Nanobody variants against 6-carboxy-5,6,7,8-tetrahydropterin synthase

A helical tryptophan, with a broad aromatic face and a ring NH able to donate a hydrogen bond, is the most distinctive residue of this site on 6-carboxy-5,6,7,8-tetrahydropterin synthase. The binder is a nanobody of 116 residues.

Target sequence: MPIIRATRYHDISCGHRVVDHEGKCQFLHGHNYRVHFHCEADALDHLGRIIDFGVIKSTLCQWLEDNWDHRMVLWHRDPLLPALLVIEPSIVTVPFNPTAENIAAHLLTVVGPQVLPPTVRLVRVVVDETRKCSCEAAI

Starting nanobody: QLQLVESGGGLVQAGGSLRLSCTASGSVVSMGWFRQGPGKEREFVAYIILDNGILYYADSVKGRFTISRDNAKNTLYLQMNSLKSEDTAVYYCAAIGDLPNSRLVWGKGTRVTVSS

Numbering runs sequentially along each chain and follows no antibody convention. The tryptophan is target W68. The site also includes W63, L81, P82, L85 and H106 in helices, V92 to V94 in a strand, and R71, H76, R77 and P95 in loops. Every structure and binding outcome here is a prediction, with no measured affinity behind it. The starting design is the first running best, and it cannot be placed on the target with confidence.

The first variant carries I49E, in the nanobody's CDR2, and computed binding goes down. A branched hydrocarbon gives way to a carboxylate, which is generally costly to bury. Neither version has a reliable binding mode, so the loss cannot be tied to a contact.

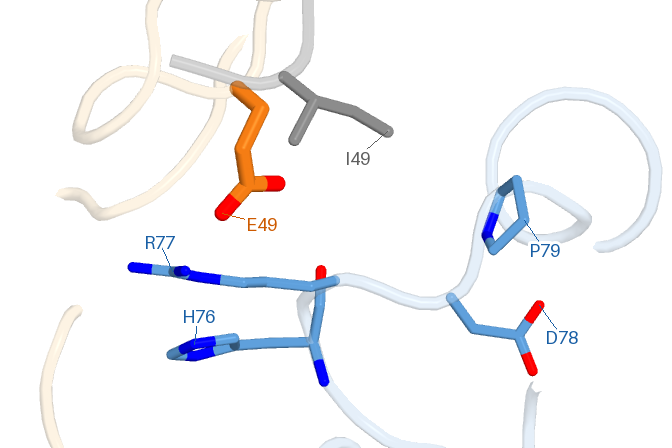
Close-up of I49E with target H76, R77, D78 and P79, showing the old side chain in gray, the new one in orange and target residues in blue. These views use one predicted model apiece and draw its polar contacts as dashes; the text counts only contacts that most of the models share.

N101M and R103K, made together in CDR3, are predicted to destabilize the complex. One removes an amide capable of hydrogen bonding, while the other keeps a positive charge in a different shape. The docking remains uncertain, and the effects of the two mutations cannot be separated.

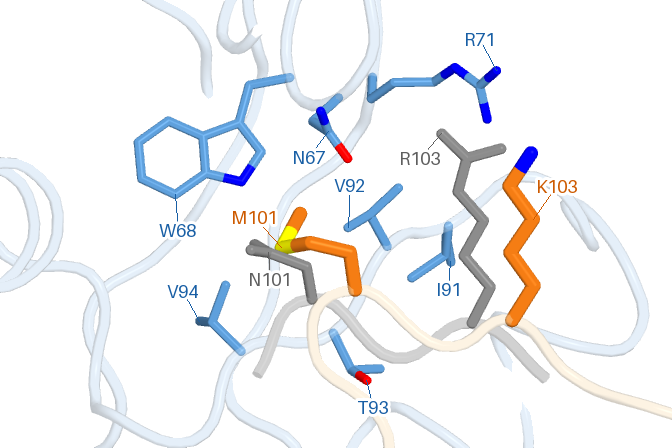
N101M and R103K, shown with target N67, W68, R71 and I91 to V94.

With P100L and S102L, the nanobody is predicted to bind more weakly than the start. CDR3 gives up a rigid proline and a small hydroxyl side chain for two leucines. The added hydrophobic surface does not produce a trustworthy pose.

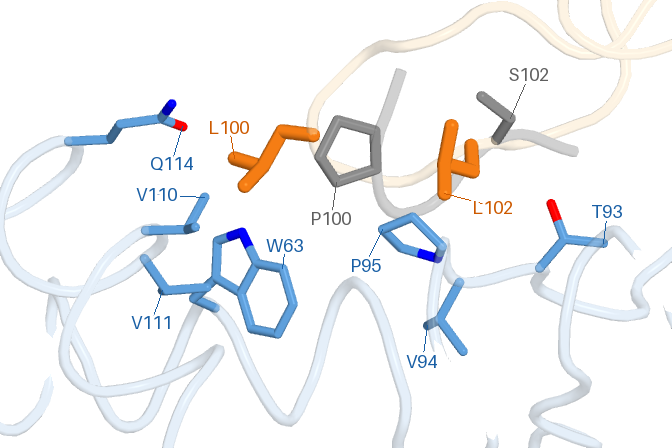
P100L and S102L, with target residues including W63, T93, P95 and V110.

N101Y combined with S102W sends computed binding down. Large aromatic rings can bury a great deal of surface, but they need room to do it. These neighboring positions may prefer smaller residues, though there is no dependable structure to check that against.

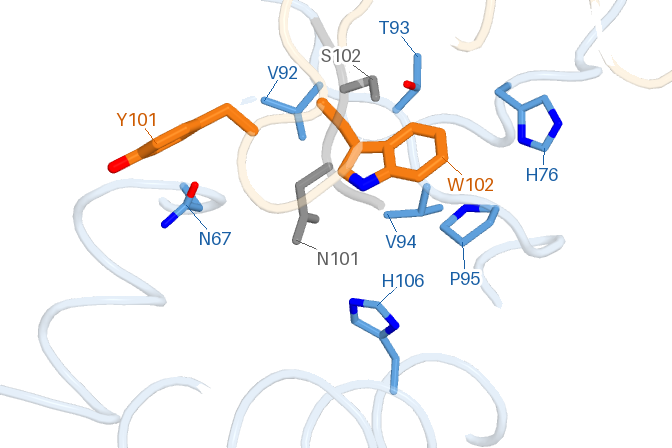
N101Y and S102W, drawn with target N67, H76, V92 to P95 and H106.

The pair D51R and N101G is predicted to destabilize the complex. It reverses a charge in CDR2 and removes a side chain from CDR3. Either could be responsible, and the nanobody's placement is still unresolved.

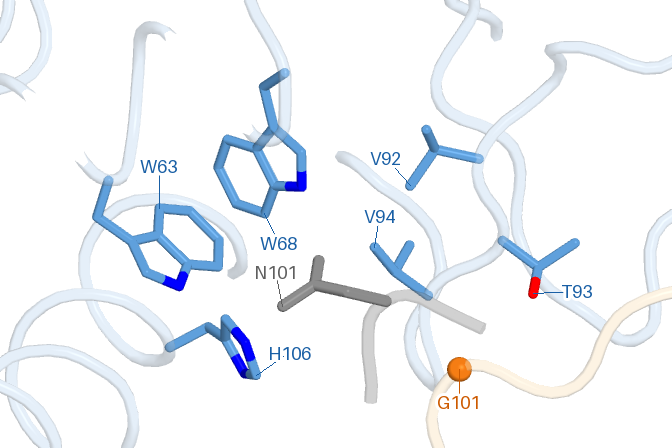
The N101G mutation of this pair, with target W63, W68, V92 to V94 and H106.

D51W alone lowers computed binding. Both replacements of this aspartate remove a negative charge and add bulk, so a small acidic residue may suit the position. That is an inference from the outcomes, with no credible contacts to support it in this variant.

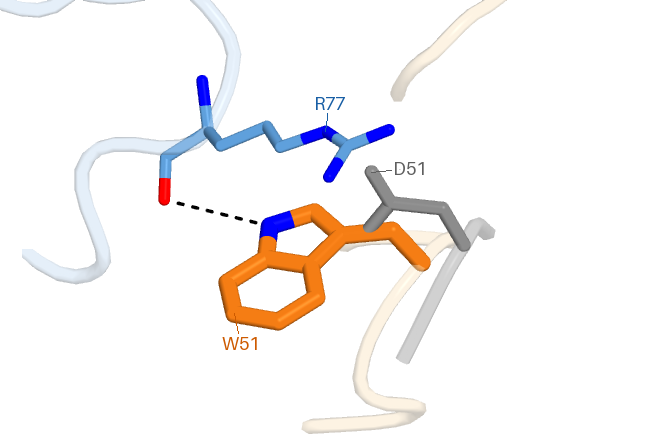
D51W, shown with target R77.

S102L by itself gives a nanobody predicted to bind more weakly. Leucine is therefore unfavorable here even with P100 intact, and it may account for some of the loss in the earlier double leucine variant. The pose is too uncertain to say why.

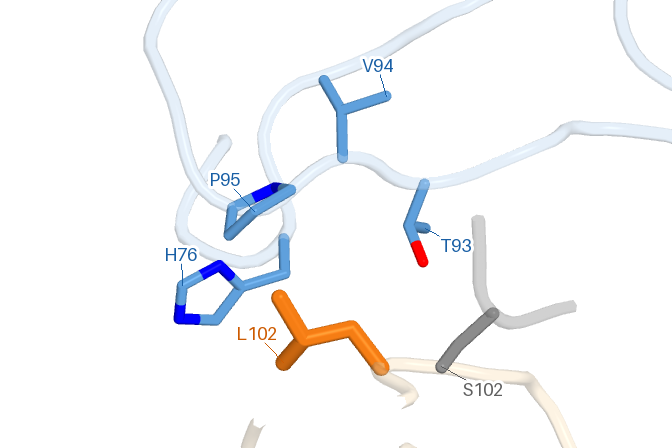
S102L, with target H76, T93, V94 and P95.

V29T, in CDR1, leaves computed binding about the same. Threonine has nearly the shape of valine, with a hydroxyl in place of a methyl, which may explain the tolerance. No clear binding mode emerges, and the start remains the running best.

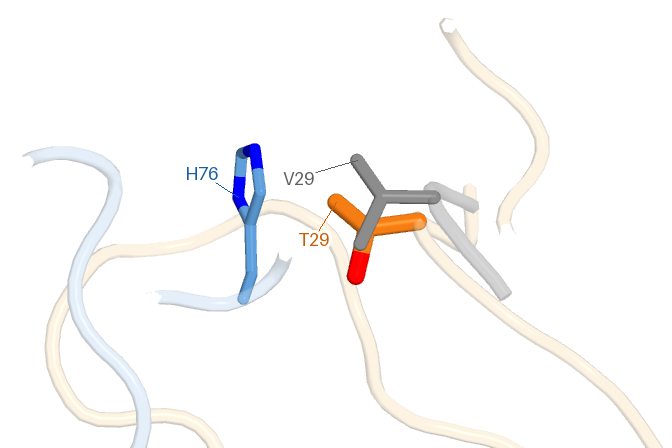
V29T, drawn with target H76.

With L104A, near the end of CDR3, computed binding goes up sharply, and this variant becomes the running best. The nanobody now takes a defined position on the target, with A104 resting against target L85. A plausible reading is that leucine is too bulky to fit beside this helix, whereas a methyl group lets the loop settle while still offering a nonpolar contact.

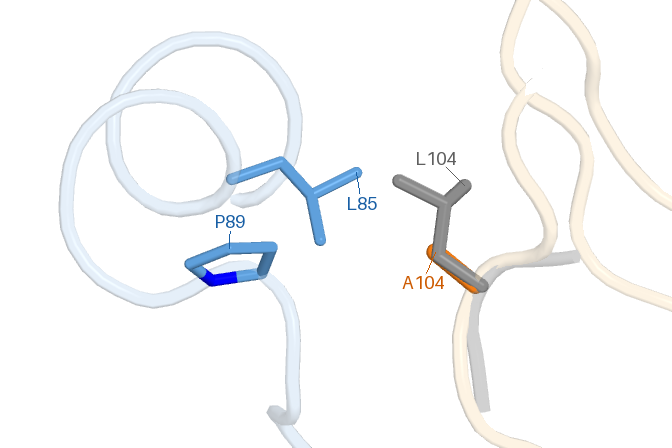
L104A, with target L85 and P89.

On the A104 background, R103K makes no appreciable difference to computed binding and is not kept. Lysine, like arginine, lies against target V92 and brings a positive charge near target R71. The swap seems to preserve both the useful packing of a long side chain and any repulsion. It also hints that N101M was the costly half of the earlier pair, although the background differs.

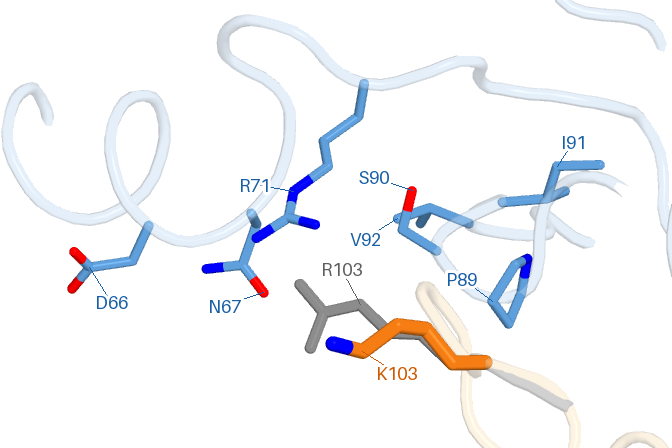
R103K, shown with target D66, N67, R71 and P89 to V92.

N101G alone is predicted to destabilize the complex relative to the running best. The asparagine sits against target W63 and hydrogen bonds to target W68 and H106, while its backbone pairs with that of target T93. Glycine retains only the backbone pairing. Binder D51 gains a hydrogen bond to target H76, but this apparently cannot make up for an amide fitted among the aromatic rings.

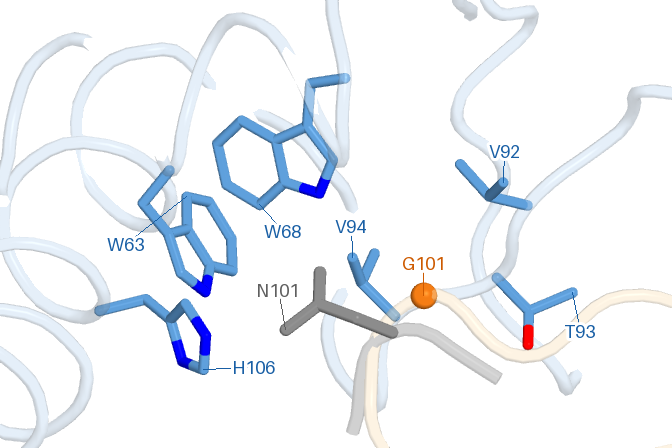
N101G, with target W63, W68, H106 and the strand from V92 to V94.

The CDR2 mutations I49V and I54N together give a variant predicted to bind more tightly, and both join A104 in the running best. V49 touches target R77 as isoleucine did, and position 54 has no lasting contact with the target before or after. Binder D51 gains a hydrogen bond to target H76. The shorter valine may let CDR2 sit better against this target loop, but neither mutation is tested alone, so the gain belongs to the pair.

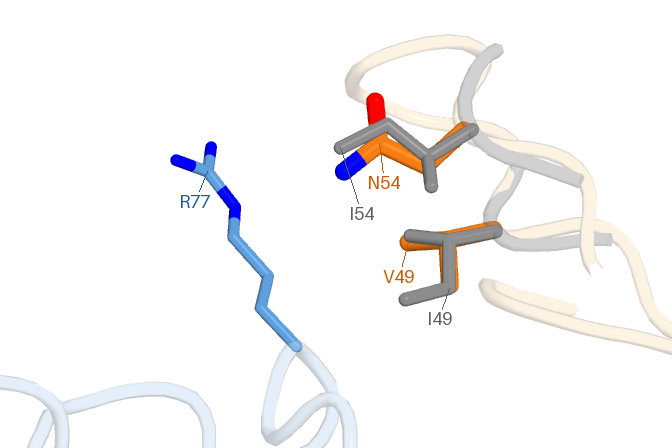
I49V and I54N, drawn with target R77.

Computed binding goes down with P100V. Proline lies against both P95 and H106 of the target, whereas valine keeps only the H106 contact. The two residues are similar in size, so the loss probably reflects the shape of the proline ring, or the restraint it places on the backbone next to binder N101. Proline stays.

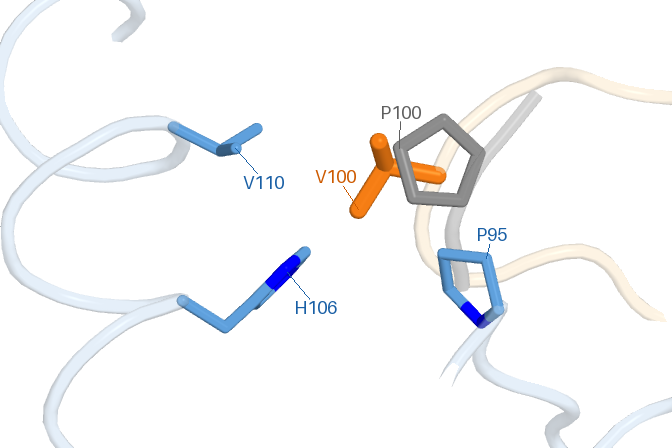
P100V, with target P95, H106 and V110.

The A104E variant is predicted to bind more weakly. Glutamate still meets target L85, but it brings a charge to a hydrophobic neighbor. Binder R103 loses its packing with target S90 and hydrogen bonds to the backbone of target D66, while binder Y56 picks up target P82. Since both leucine and glutamate fare worse than alanine, a preference for small size is the simplest shared explanation.

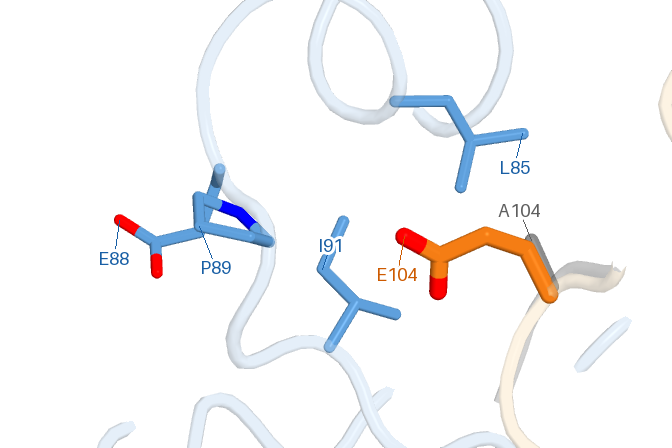
A104E, shown with target L85, E88, P89 and I91.

Together, S102H and R103S are predicted to destabilize the complex. H102 keeps the backbone pairing with target T93 and leans on that residue, but loses a further hydrogen bond to it. S103 only grazes target I91 and V92, where arginine packed against S90 and V92. Nearby, binder P100 loses target P95 and H106, and binder N101 loses its backbone bond to T93. The loop appears to shift, at a cost greater than any relief from removing the charge near target R71. New packing of binder D51 on target H76 and binder I96 on target L85 does not rescue the pair.

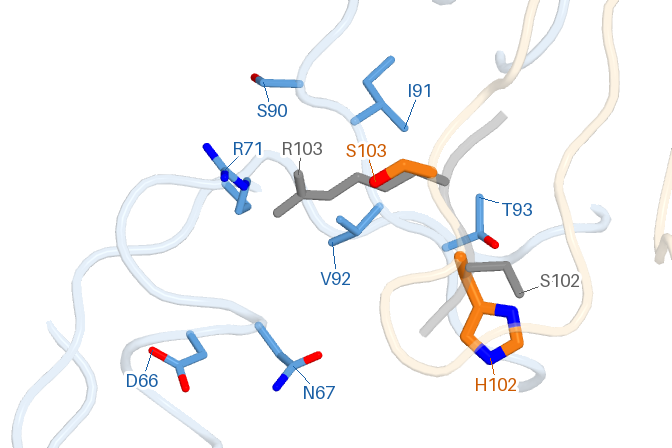
S102H and R103S, with target D66, N67, R71 and S90 to T93.

G97P, early in CDR3, is predicted to stabilize the complex and is carried into the running best. Neither glycine nor proline makes a persistent contact with the target, but the adjacent binder residue I96 now reaches target L81. The benefit is likely indirect. Replacing the most flexible residue with the most constrained may hold the loop closer to its bound shape.

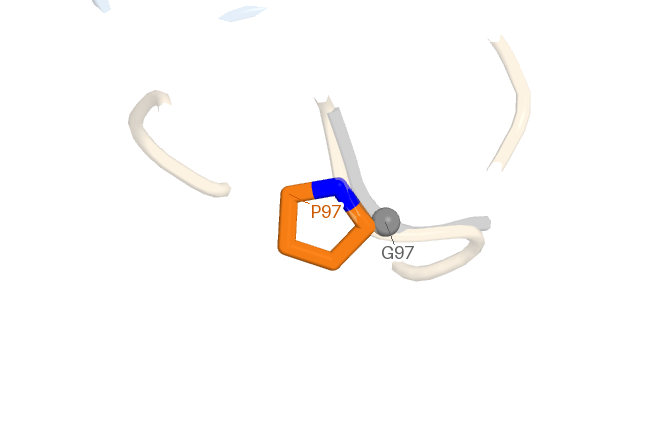
G97P, with no target residue near enough to be drawn.

When N101G is made on the running best that includes P97, computed binding falls steeply. The packing against target W63 and W68 disappears, along with the hydrogen bonds to W68 and H106, leaving the backbone link to T93. Binder I96 also loses target L81, although binder Y47 gains target L85. The penalty is larger than before, perhaps because a better seated loop depends more on its asparagine. N101 is retained.

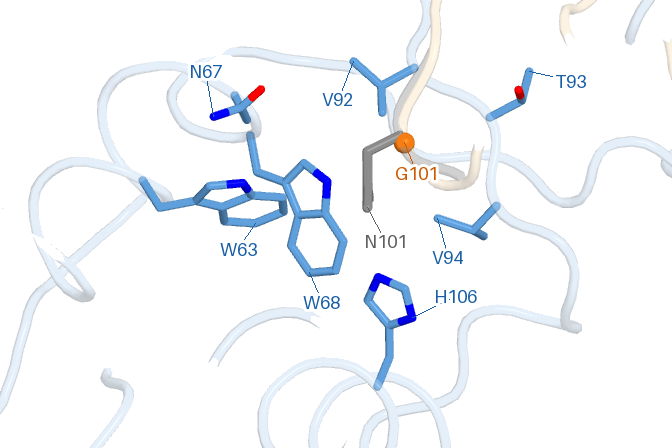
N101G, drawn with target W63, N67, W68, V92 to V94 and H106.

S30P in CDR1 and L99G in CDR3 yield a nanobody predicted to bind more weakly. Position 30 only brushes target H76 either way, and G99 makes a marginal contact with target P95 where leucine had no steady partner. The larger changes lie elsewhere. Binder D51 loses its hydrogen bond to target H76 and its packing on R77, and binder I96 leaves target L81, while binder N101 adds a hydrogen bond to target N67. Both mutations alter backbone freedom, so either could be displacing its neighbors.

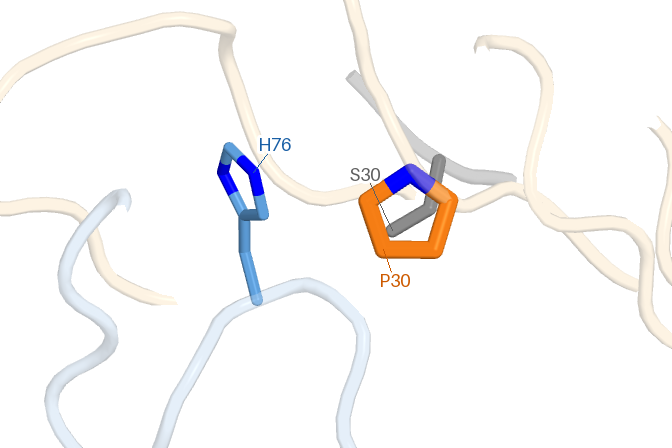
The S30P mutation of this pair, with target H76.

The best design overall carries I49V, I54N, G97P and L104A. It is predicted to bind far more tightly than the start, and its interface is modelled with confidence.

Final nanobody: QLQLVESGGGLVQAGGSLRLSCTASGSVVSMGWFRQGPGKEREFVAYIVLDNGNLYYADSVKGRFTISRDNAKNTLYLQMNSLKSEDTAVYYCAAIPDLPNSRAVWGKGTRVTVSS

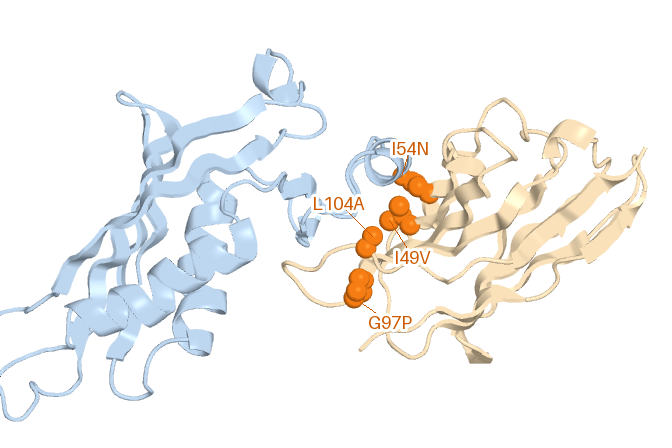
The whole final complex, with the target in pale blue, the binder in pale orange and the side chains that differ from the start as orange spheres.

Against this target, the predictions favor a CDR3 whose backbone pairs with target T93 through binder positions 101 and 102. Position 101 does best as asparagine, which packs with target W63 and W68 and hydrogen bonds to W68 and H106. Around it, they favor proline at 100 against target P95 and H106, a small serine at 102, and a long side chain at 103 against target V92, where arginine and lysine serve about equally. Alanine at 104, beside target L85, brings the largest predicted gain. Proline at 97 appears to help by shaping the loop, with binder I96 against target L81.

In CDR2, the predictions favor valine at 49 against target R77, in combination with asparagine at 54. They also favor aspartate at 51, which forms a salt bridge with target R77 and a hydrogen bond to H76. Binder V29 also touches H76. Binder F34, F44, Y47, Y56 and W106 cover the nonpolar patch formed by target P79, P82, L85 and V86, though no variant tests them.

The changes to avoid, by these predictions, are bulk or charge at 104, large side chains at 102, loss of the amide at 101 or the ring at 100, an acid at 49, and a bulky replacement for the acid at 51.